Nanobody variants against a phage DNA ligase

A tryptophan, set among helices that also present arginines, histidines and a tyrosine, marked the site examined here. The target was a DNA ligase from an unclassified Caudoviricetes phage, possibly just one domain of it, and the binder was a 121-residue nanobody.

Target sequence: MNLFSIAKKKQTEEIVQDDNSRKIYELINRRRRQMLIHSIIYYRLDANIIDDTTFNVWGRELLDLQTKYPEISKMVPMYEAFKNWDATTGYDLPMTNNHDIEVAKMLIKYEEVKNEK

Starting nanobody: QVQLVESGGGLVQAGGSLRLSCAASGFDSDDSLQWWYRQAPGKEREWVAAIFPGVGKTWYADSVKGRFTISRDNAKNTVYLQMNSLKPEDTAVYYCNVLDGVTGLVLTDYWGQGTQVTVSA

Here is the predicted structure of the unmutated complex.
């Protein structure tokens, strides 16, 4: 998403003065994307490409990071969608973005193809 | 750091061809999905072609299948979109996208700024 890319770059340059803060920013961003995309796969597309243990571990890690680093968390994309994240389910995440849905579909196709090679 | 630079857009008559380029660096191409999207005025952005170099596979939207070809030159870190038999409805800003970290499910998106394609009747 172009708005997220522009905001992410600008916020990263303004807040990430040390290596640890940058790593936390990037990890929160990654976990938010993972929770959203795999929730779309599960709830919208009736599929599953990771096991529940992996999803739950990543979800708990996201909760812990957002709790420990609230100021960094506010700067990472998708803050509004994840500010009340409680590591239970992705059912209530905003699963309507067309690019996110297409990413989810393509990851399912990728899982099918990599098993054929 | 990931950098994406699109080029190759322009004005072309219906039935003509264009080749778009996306110079894309700062990521592992074997662990990424690389896409072309387009957005016409007043419409939502839609994907048209995708390539996953790690498994040598490509995918196309039905509206462009048979007319567009996505490819990658690994030595140049460049993804191409060859667009043949262009129609006025192909008029749009075309965007390059990289989804990095597919095998590890990191799933970080990067977008280019876009290149305009205009197809006249």
């Amino acid at each position: 998403m172009n708005l997220f890319s522009i905001a992410k770059k600008k916020q990263t340059e303004e807040i990430v003065q040390d290596d640890n803060s940058r790593k936390i920013y990037e990890l929160i961003n990654r976990r938010r994307r993972q929770m959203l995309i795999h929730s779309i796969i599960y709830y919208r597309l009736d599929a599953n490409i990771i096991d529940d243990t992996t999803f739950n571990v990543w979800g708990r890690e996201l909760l812990d990071l957002q709790t420990k680093y609230p100021e960094i968390s506010k700067m990472v994309p998708m803050y509004e969608a994840f500010k009340n994240w409680d590591a239970t389910t992705g059912y209530d995440l905003p699963m309507t973005n067309n690019h996110d849905i297409e990413v989810a579909k393509m990851l399912i196709k990728y899982e099918e193809v990599k098993n054929e090679k | 750091q990931v950098q994406l630079v699109e080029s190759g857009g322009g004005l072309v008559q219906a039935g003509g061809s264009l080749r778009l380029s996306c110079a894309a660096s700062g990521f592992d191409s074997d662990d990424s999905l690389q896409w072309w999207y387009r957005q016409a005025p007043g419409k939502e952005r839609e994907w048209v072609a995708a390539i996953f170099p790690g498994v040598g596979k490509t995918w196309y939207a039905d509206s462009v299948k048979g007319r567009f070809t996505i490819s990658r030159d690994n030595a140049k870190n460049t993804v191409y979109l060859q667009m043949n038999s262009l129609k006025p409805e192909d008029t749009a800003v075309y965007y390059c996208n990289v989804l990095d970290g597919v095998t590890g499910l990191v799933l970080t998106d990067y977008w280019g700024q876009g290149t305009q394609v205009t197809v006249s009747a």

Every structure described, and every gain, loss or tie, was estimated by computation rather than measured. Numbering runs sequentially along each chain, not by an antibody scheme. Swaps always refer to the binder, and each step was compared with the parent sequence, meaning the best design up to that point.

Step 1. F52Y+G54R+G56N+Y110R changed three CDR2 residues and one in CDR3. Of these, only Phe52 had a steady contact, against the target's Tyr110. The set was predicted to be tolerated, with no real gain, and was not kept. In a shifted pose, Tyr52 reached the target's Tyr110, Val113 and Lys114, and Arg54 hydrogen-bonded to the Lys114 backbone. Losses elsewhere, including the hydrogen bond from binder Tyr37 to target His99, may have offset these additions.

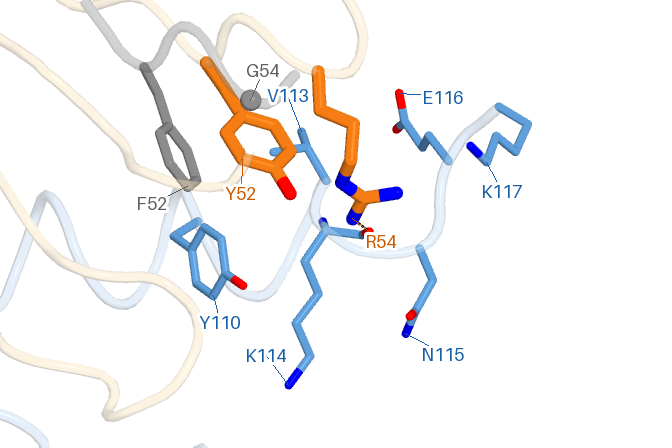
F52Y and G54R near the target's Tyr110, Val113 and Lys114, with old side chains gray, new ones orange and target residues blue. Throughout, dashed lines are the polar contacts of just the one model drawn; a bond that most other predictions lack is treated as absent in the text.

Step 2. F52Y alone added a hydroxyl to the CDR2 ring lying against the target's Tyr110. The variant was a poorer predicted binder and could not be placed reliably. Since the same tyrosine had been accommodated in step 1, its effect seemed to depend on its neighbours or on the pose.

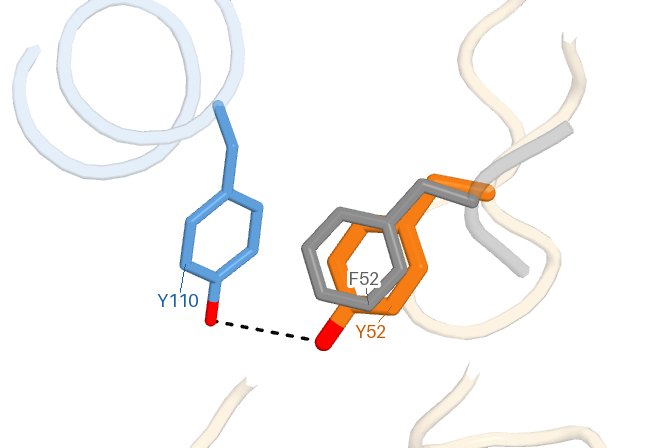
F52Y beside the target's Tyr110.

Step 3. F52L+G54V+G104M+L107P altered CDR2 and CDR3. Phe52 had met the target's Tyr110, Gly54 had no steady partner, and Gly104 grazed the target's Gln34 and Trp58. Binder Leu107 had lain against the target's Gln34, Ile37 and Leu107, with a backbone hydrogen bond to Arg33. Predicted affinity was lower, and the pose was uncertain. Proline restricts the backbone and lacks an amide hydrogen, so it may have disturbed CDR3, but no swap could be singled out.

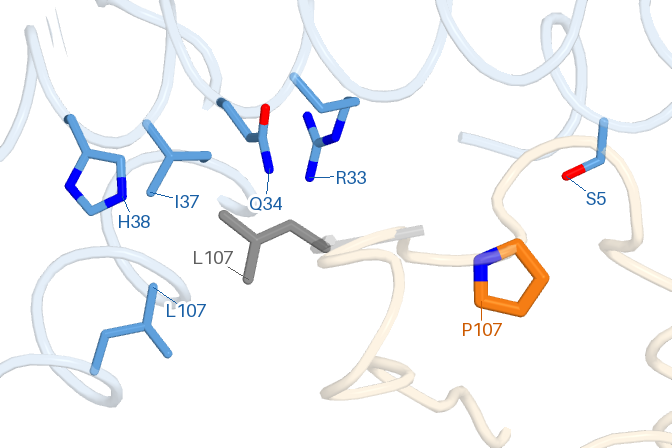
L107P, laid onto the parent's pose, near the target's Arg33, Gln34, Ile37 and Leu107.

Step 4. D109N removed the charge from a CDR3 aspartate that formed a salt bridge with the target's Arg33 and a hydrogen bond with His99, while sitting near the like-charged Asp100. It came out far behind in the prediction, with no dependable pose. Asparagine has nearly the same shape, so the attraction to Arg33 probably mattered more than any repulsion from Asp100.

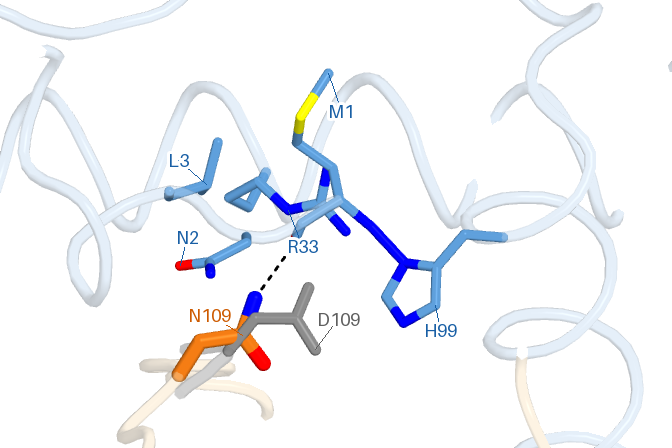
D109N near the target's Arg33 and His99.

Step 5. G54D+V106N replaced a CDR2 glycine with no steady contact and a CDR3 valine resting on the target's Arg30. The pair was predicted to be advantageous and became the parent sequence. Asp54 lay against the target's Tyr110 and hydrogen-bonded to it, while Asn106 stayed on Arg30. A carboxylate is a good partner for a tyrosine hydroxyl, and an amide may suit an arginine better than valine does, but the two effects were not separated.

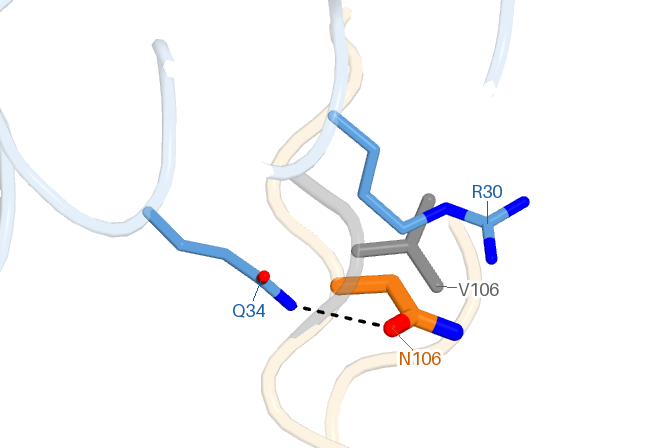
V106N near the target's Arg30 and Gln34.

Step 6. L33M+L107I exchanged two leucines. Leu33, in CDR1, had touched the target's Met106, and binder Leu107 had covered the target's Arg33, Gln34, Ile37 and Leu107. Predicted affinity was about the same, so the parent sequence stayed. Met33 still met Met106, and Ile107 kept most of the packing, though not the contact or backbone hydrogen bond with Arg33. Similar-sized hydrophobic side chains apparently served about as well.

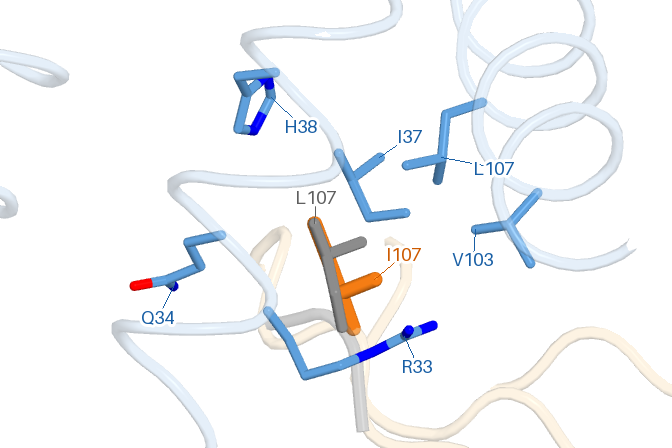
L107I among the target's Arg33, Gln34, Ile37 and Leu107.

Step 7. L33V shortened the CDR1 side chain touching the target's Met106. This design came out behind in the prediction. Val33 only brushed the target's Tyr110, binder Trp35 lost target Val103, and binder Tyr37 lost target His99. Valine was probably too short to reach Met106 as leucine and methionine had.

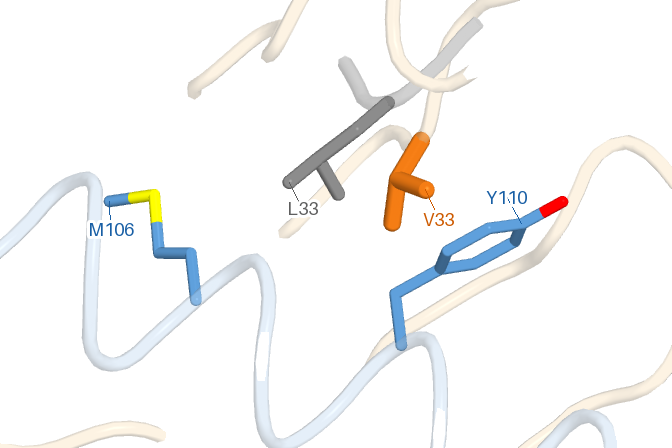
L33V near the target's Met106 and Tyr110.

Step 8. W35Y+D54L+L105M+L107R touched all three CDRs. Trp35 had covered the target's Val103 and Met106, and Asp54 had bonded to its Tyr110. Leu105 had lain against the target's His38, Ile50 and Trp58, and binder Leu107 against the patch around target Ile37. The combination was predicted to be severely damaging, and no reliable complex emerged. An arginine on a largely nonpolar patch beside the target's Arg33 was one plausible cause among several.

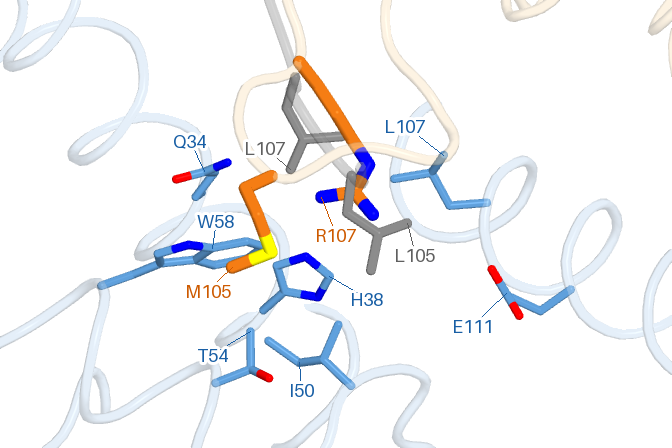
L107R and L105M, laid onto the parent's pose, near the target's Gln34, His38, Trp58 and Leu107.

Step 9. V55I+G101D enlarged a CDR2 valine touching the target's Val113 and replaced a CDR3 glycine that had no steady partner. The result was a better predicted binder, and both swaps were carried forward. Ile55 spanned the target's Tyr110 and Val113, while Asp101 made no lasting contact. The extra carbon may have improved the packing, although an indirect effect of Asp101 could not be excluded.

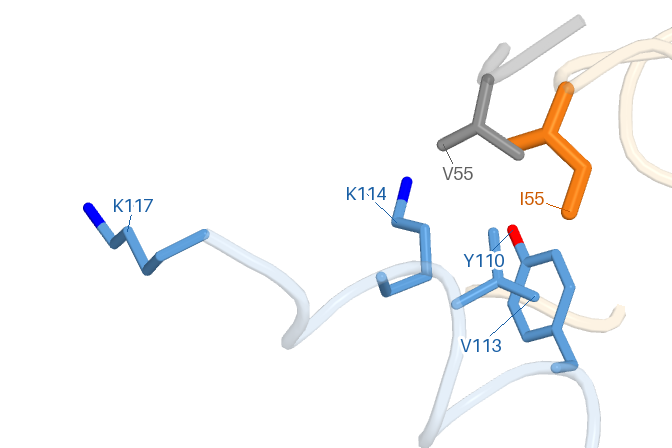
V55I near the target's Tyr110, Val113 and Lys114.

Step 10. N97V+L99F changed the start of CDR3, where Asn97 had skimmed the target's His99 and Leu99 had rested on its Val103. Predicted affinity was much lower. Val97 had no steady contact, and Phe99 met both His99 and Val103, but binder Asp109 lost its hydrogen bond to His99 and binder Trp111 lost its contact there. The larger ring may have crowded out the histidine's other partners.

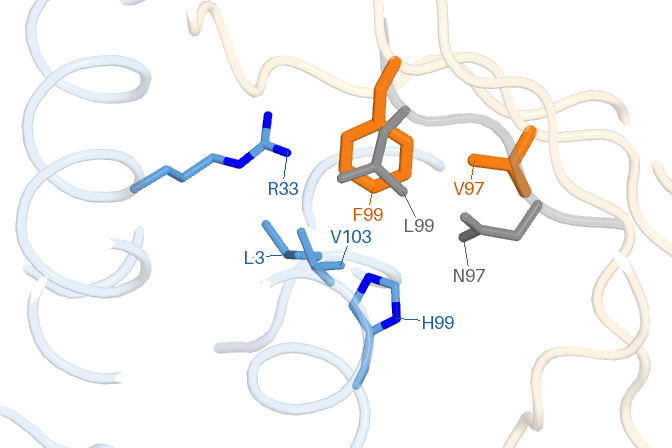
L99F and N97V near the target's His99 and Val103.

Step 11. L107D put a carboxylate in place of the CDR3 leucine that lay against the target's Ile37 and Leu107 and bonded through its backbone to Arg33. The swap was predicted to be damaging. Asp107 held no steady contact, and binder Leu105 moved off the target's Trp58 toward Ile37. A short, charged side chain was likely a poor match for this nonpolar surface.

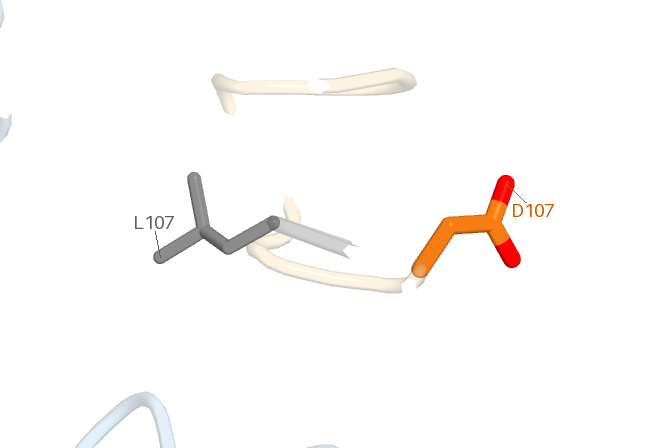
L107D, with the old binder laid onto the new pose and no target residue close enough to be drawn.

Step 12. L105F made an aromatic residue of the CDR3 leucine that touched the target's Trp58 and formed a backbone hydrogen bond with Gln34. It came out ahead in the prediction and joined the parent sequence. Phe105 kept both interactions, while binder Val102 lost the target's Tyr110. The contacts alone did not explain the gain, though a flat ring may fit against tryptophan better than leucine does.

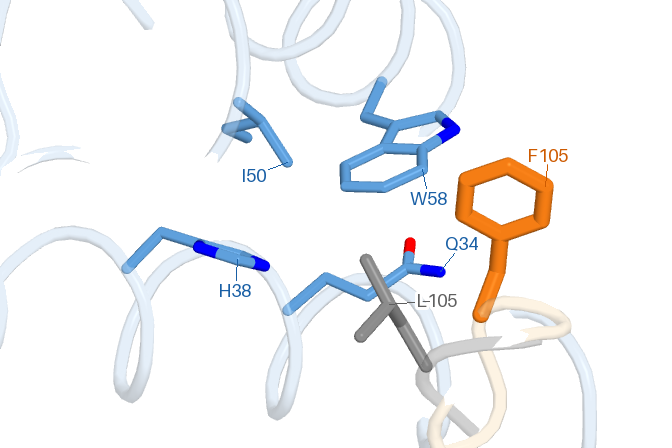
L105F among the target's Gln34, His38, Ile50 and Trp58.

Step 13. L33I+I55L+T103S+L107F spanned all three CDRs. Leu33 had by now only grazed the target's Met106, Ile55 had touched its Tyr110 and Val113, and Thr103 its Tyr110. Binder Leu107 had occupied the patch around target Ile37. This was a far poorer predicted binder. Ile33, Leu55 and Phe107 all packed in the same places, but Ser103 lost Tyr110, the backbone bond from position 107 to target Arg33 disappeared, and binder Trp35 left target His99. That bond had also vanished in step 6 without harm, so the size of the drop remained unexplained.

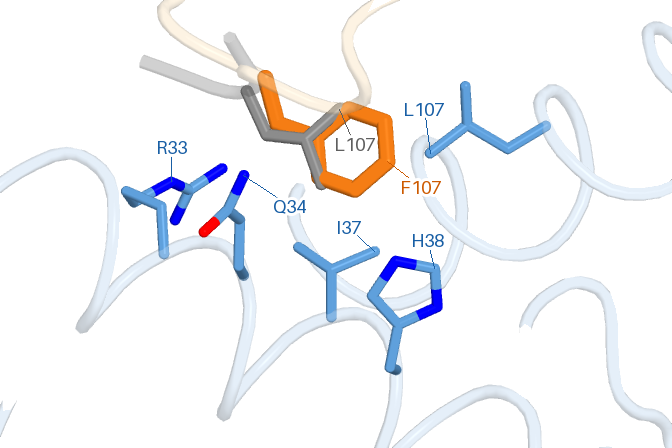
L107F near the target's Arg33, Gln34, Ile37 and Leu107.

Step 14. A50I+D54N changed two CDR2 residues: Ala50, which just reached the target's Met106, and Asp54, which hydrogen-bonded to its Tyr110. The pair fell behind in the prediction. Ile50 settled against Met106, but Asn54 lost the hydrogen bond and only brushed Tyr110. An amide is a weaker acceptor than a carboxylate, which may account for the loss, although added bulk at position 50 could also have contributed.

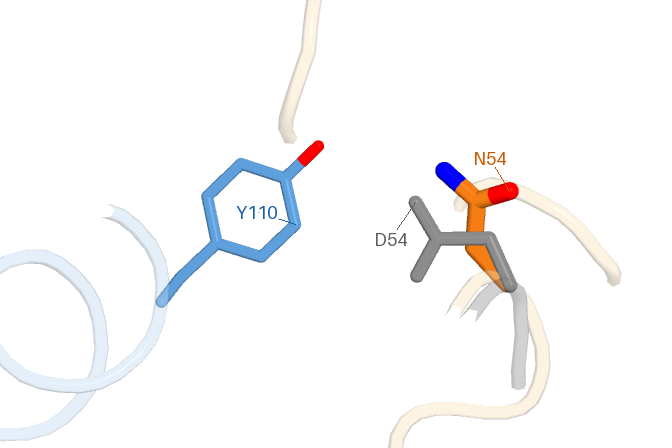
D54N beside the target's Tyr110.

Step 15. D31S neutralized a CDR1 aspartate in marginal contact with the target's Tyr110. Predicted affinity was essentially unchanged, and the swap was not adopted at this step. Ser31 was just as peripheral, suggesting that the charge mattered little here.

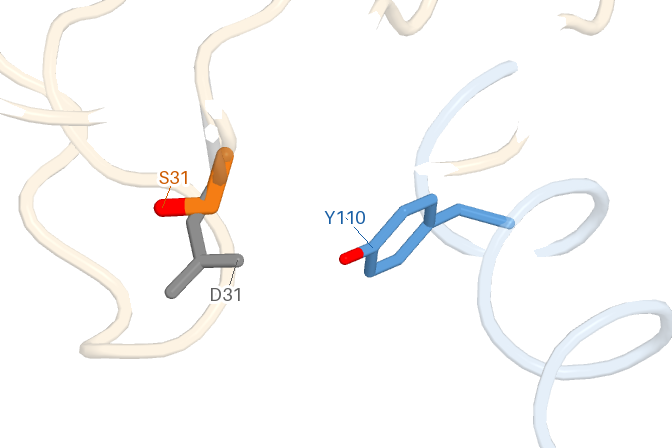
D31S near the target's Tyr110.

Step 16. D31S+L99V+T103A+T108D combined that CDR1 swap with three in CDR3. Asp31 had skimmed the target's Tyr110, Leu99 had rested on its Val103, and Thr103 on its Tyr110. Thr108 had lain loosely near the target's Asn29, Arg30 and Arg33. Predicted affinity was higher, and all four swaps entered the parent sequence. Asp108 formed a salt bridge with Arg30, Val99 kept Val103, and Ser31 and Ala103 only grazed Tyr110. Binder Leu33 also gained target Val103, and Phe105 reached target Ile49. The new charge pair was a likely contributor but was not tested alone.

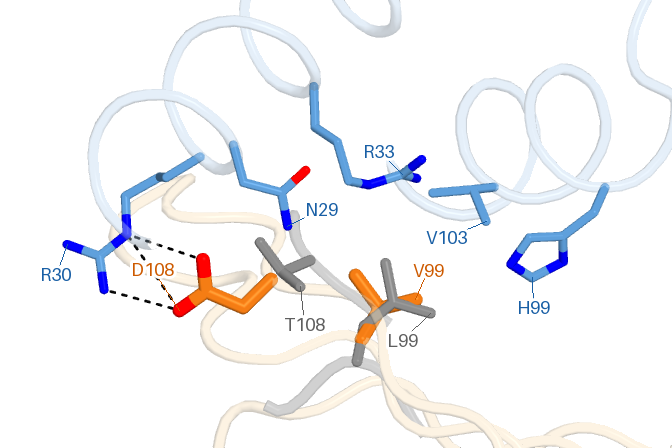
L99V and T108D near the target's Arg30, Arg33, His99 and Val103.

Step 17. D54Y+W59I replaced the CDR2 aspartate bonded to the target's Tyr110 and the tryptophan lying across its Met106 and Lys109. In the prediction, the variant finished far behind. Tyr54 made only slight contact with Tyr110, and Ile59 kept Lys109 but lost Met106. Giving up a hydrogen bond and a broad nonpolar contact together probably explained the decline.

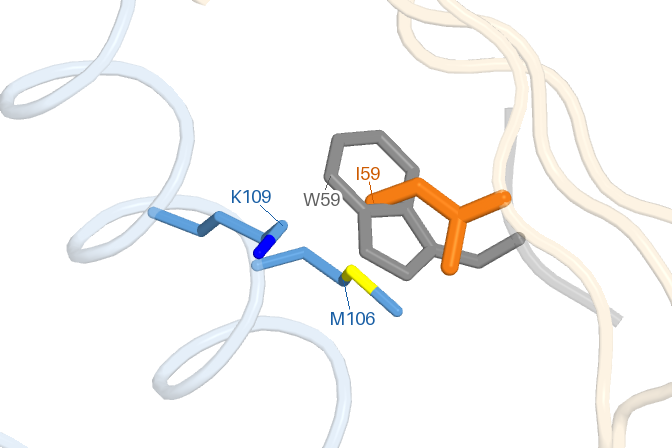
W59I near the target's Met106 and Lys109.

Step 18. K57R exchanged one positive residue for another at a CDR2 position that had no steady contact in the parent sequence. It was predicted to be tolerated but brought no advantage, and was left out. Arg57 reached the target's Val113, a peripheral contact that apparently added little.

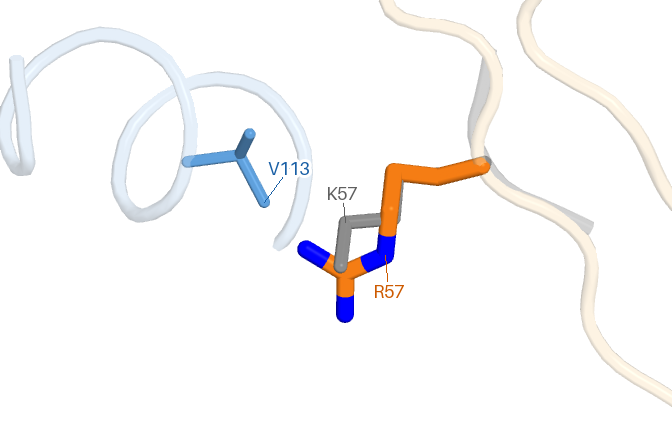
K57R beside the target's Val113.

Step 19. S31D+L33F+W35Y+N106D changed three CDR1 residues and one in CDR3. Ser31 had brushed the target's Tyr110, Leu33 had touched its Val103 and Met106, and Trp35 had spread over its His99, Glu102, Val103 and Met106. Asn106 had rested on target Arg30. Predicted affinity was far lower. Asp106 gained a salt bridge with Arg30 and Phe33 met the target's Met106, Leu107 and Tyr110, but Asp31 had no steady partner and Tyr35 retained only Met106. The lost tryptophan coverage may have outweighed the additions. W35Y had also been part of the large predicted drop in step 8, though it was never tried alone.

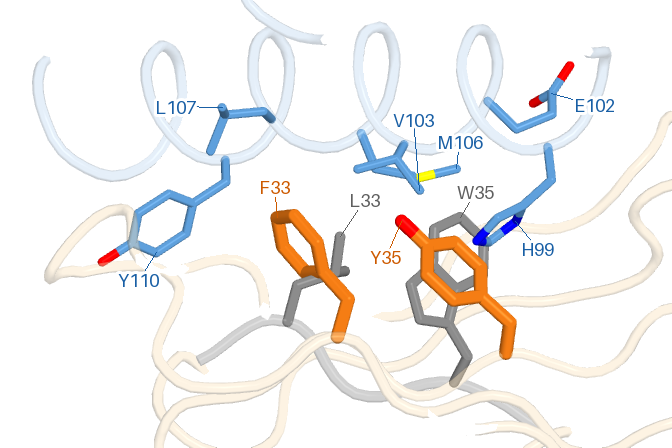
W35Y and L33F near the target's His99, Glu102, Val103, Met106 and Tyr110.

The best design overall came from step 16 and carried D31S+G54D+V55I+L99V+G101D+T103A+L105F+V106N+T108D. It was a far better predicted binder than the starting nanobody, and its interface was modelled with confidence.

Final nanobody: QVQLVESGGGLVQAGGSLRLSCAASGFDSDSSLQWWYRQAPGKEREWVAAIFPDIGKTWYADSVKGRFTISRDNAKNTVYLQMNSLKPEDTAVYYCNVVDDVAGFNLDDYWGQGTQVTVSA

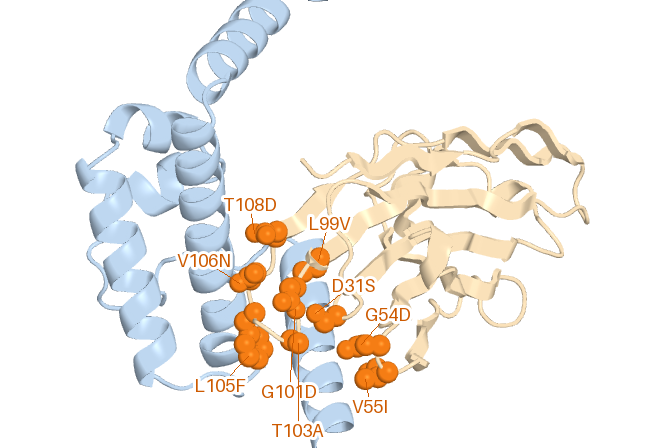
The whole final complex, with the target pale blue, the binder pale orange and side chains that differ from the start as orange spheres.

Along the target helix running from His99 to Val113, the predictions favored broad nonpolar coverage with a few well-placed hydrogen bonds. Binder Trp35 and Trp59, with leucine or methionine at position 33, covered the surface around target Met106, while binder Tyr37, Asp109 and Trp111 surrounded target His99. At the target's Tyr110, the favored arrangement was Phe52 and Ile55 for packing and Asp54 as a hydrogen-bond acceptor.

Elsewhere in CDR3, the predictions favored an aromatic Phe105 against the target's Trp58, leucine or isoleucine at binder position 107 against target Ile37, and aspartates at 108 and 109 facing the target's Arg30 and Arg33. Single swaps argued against removing the charge at binder position 109, placing aspartate at 107, shortening Leu33 to valine or changing Phe52 alone to tyrosine. Evidence from combined swaps, which was less certain, argued against shrinking Trp35 or Trp59, replacing Asp54, or putting a bulky ring at binder position 99.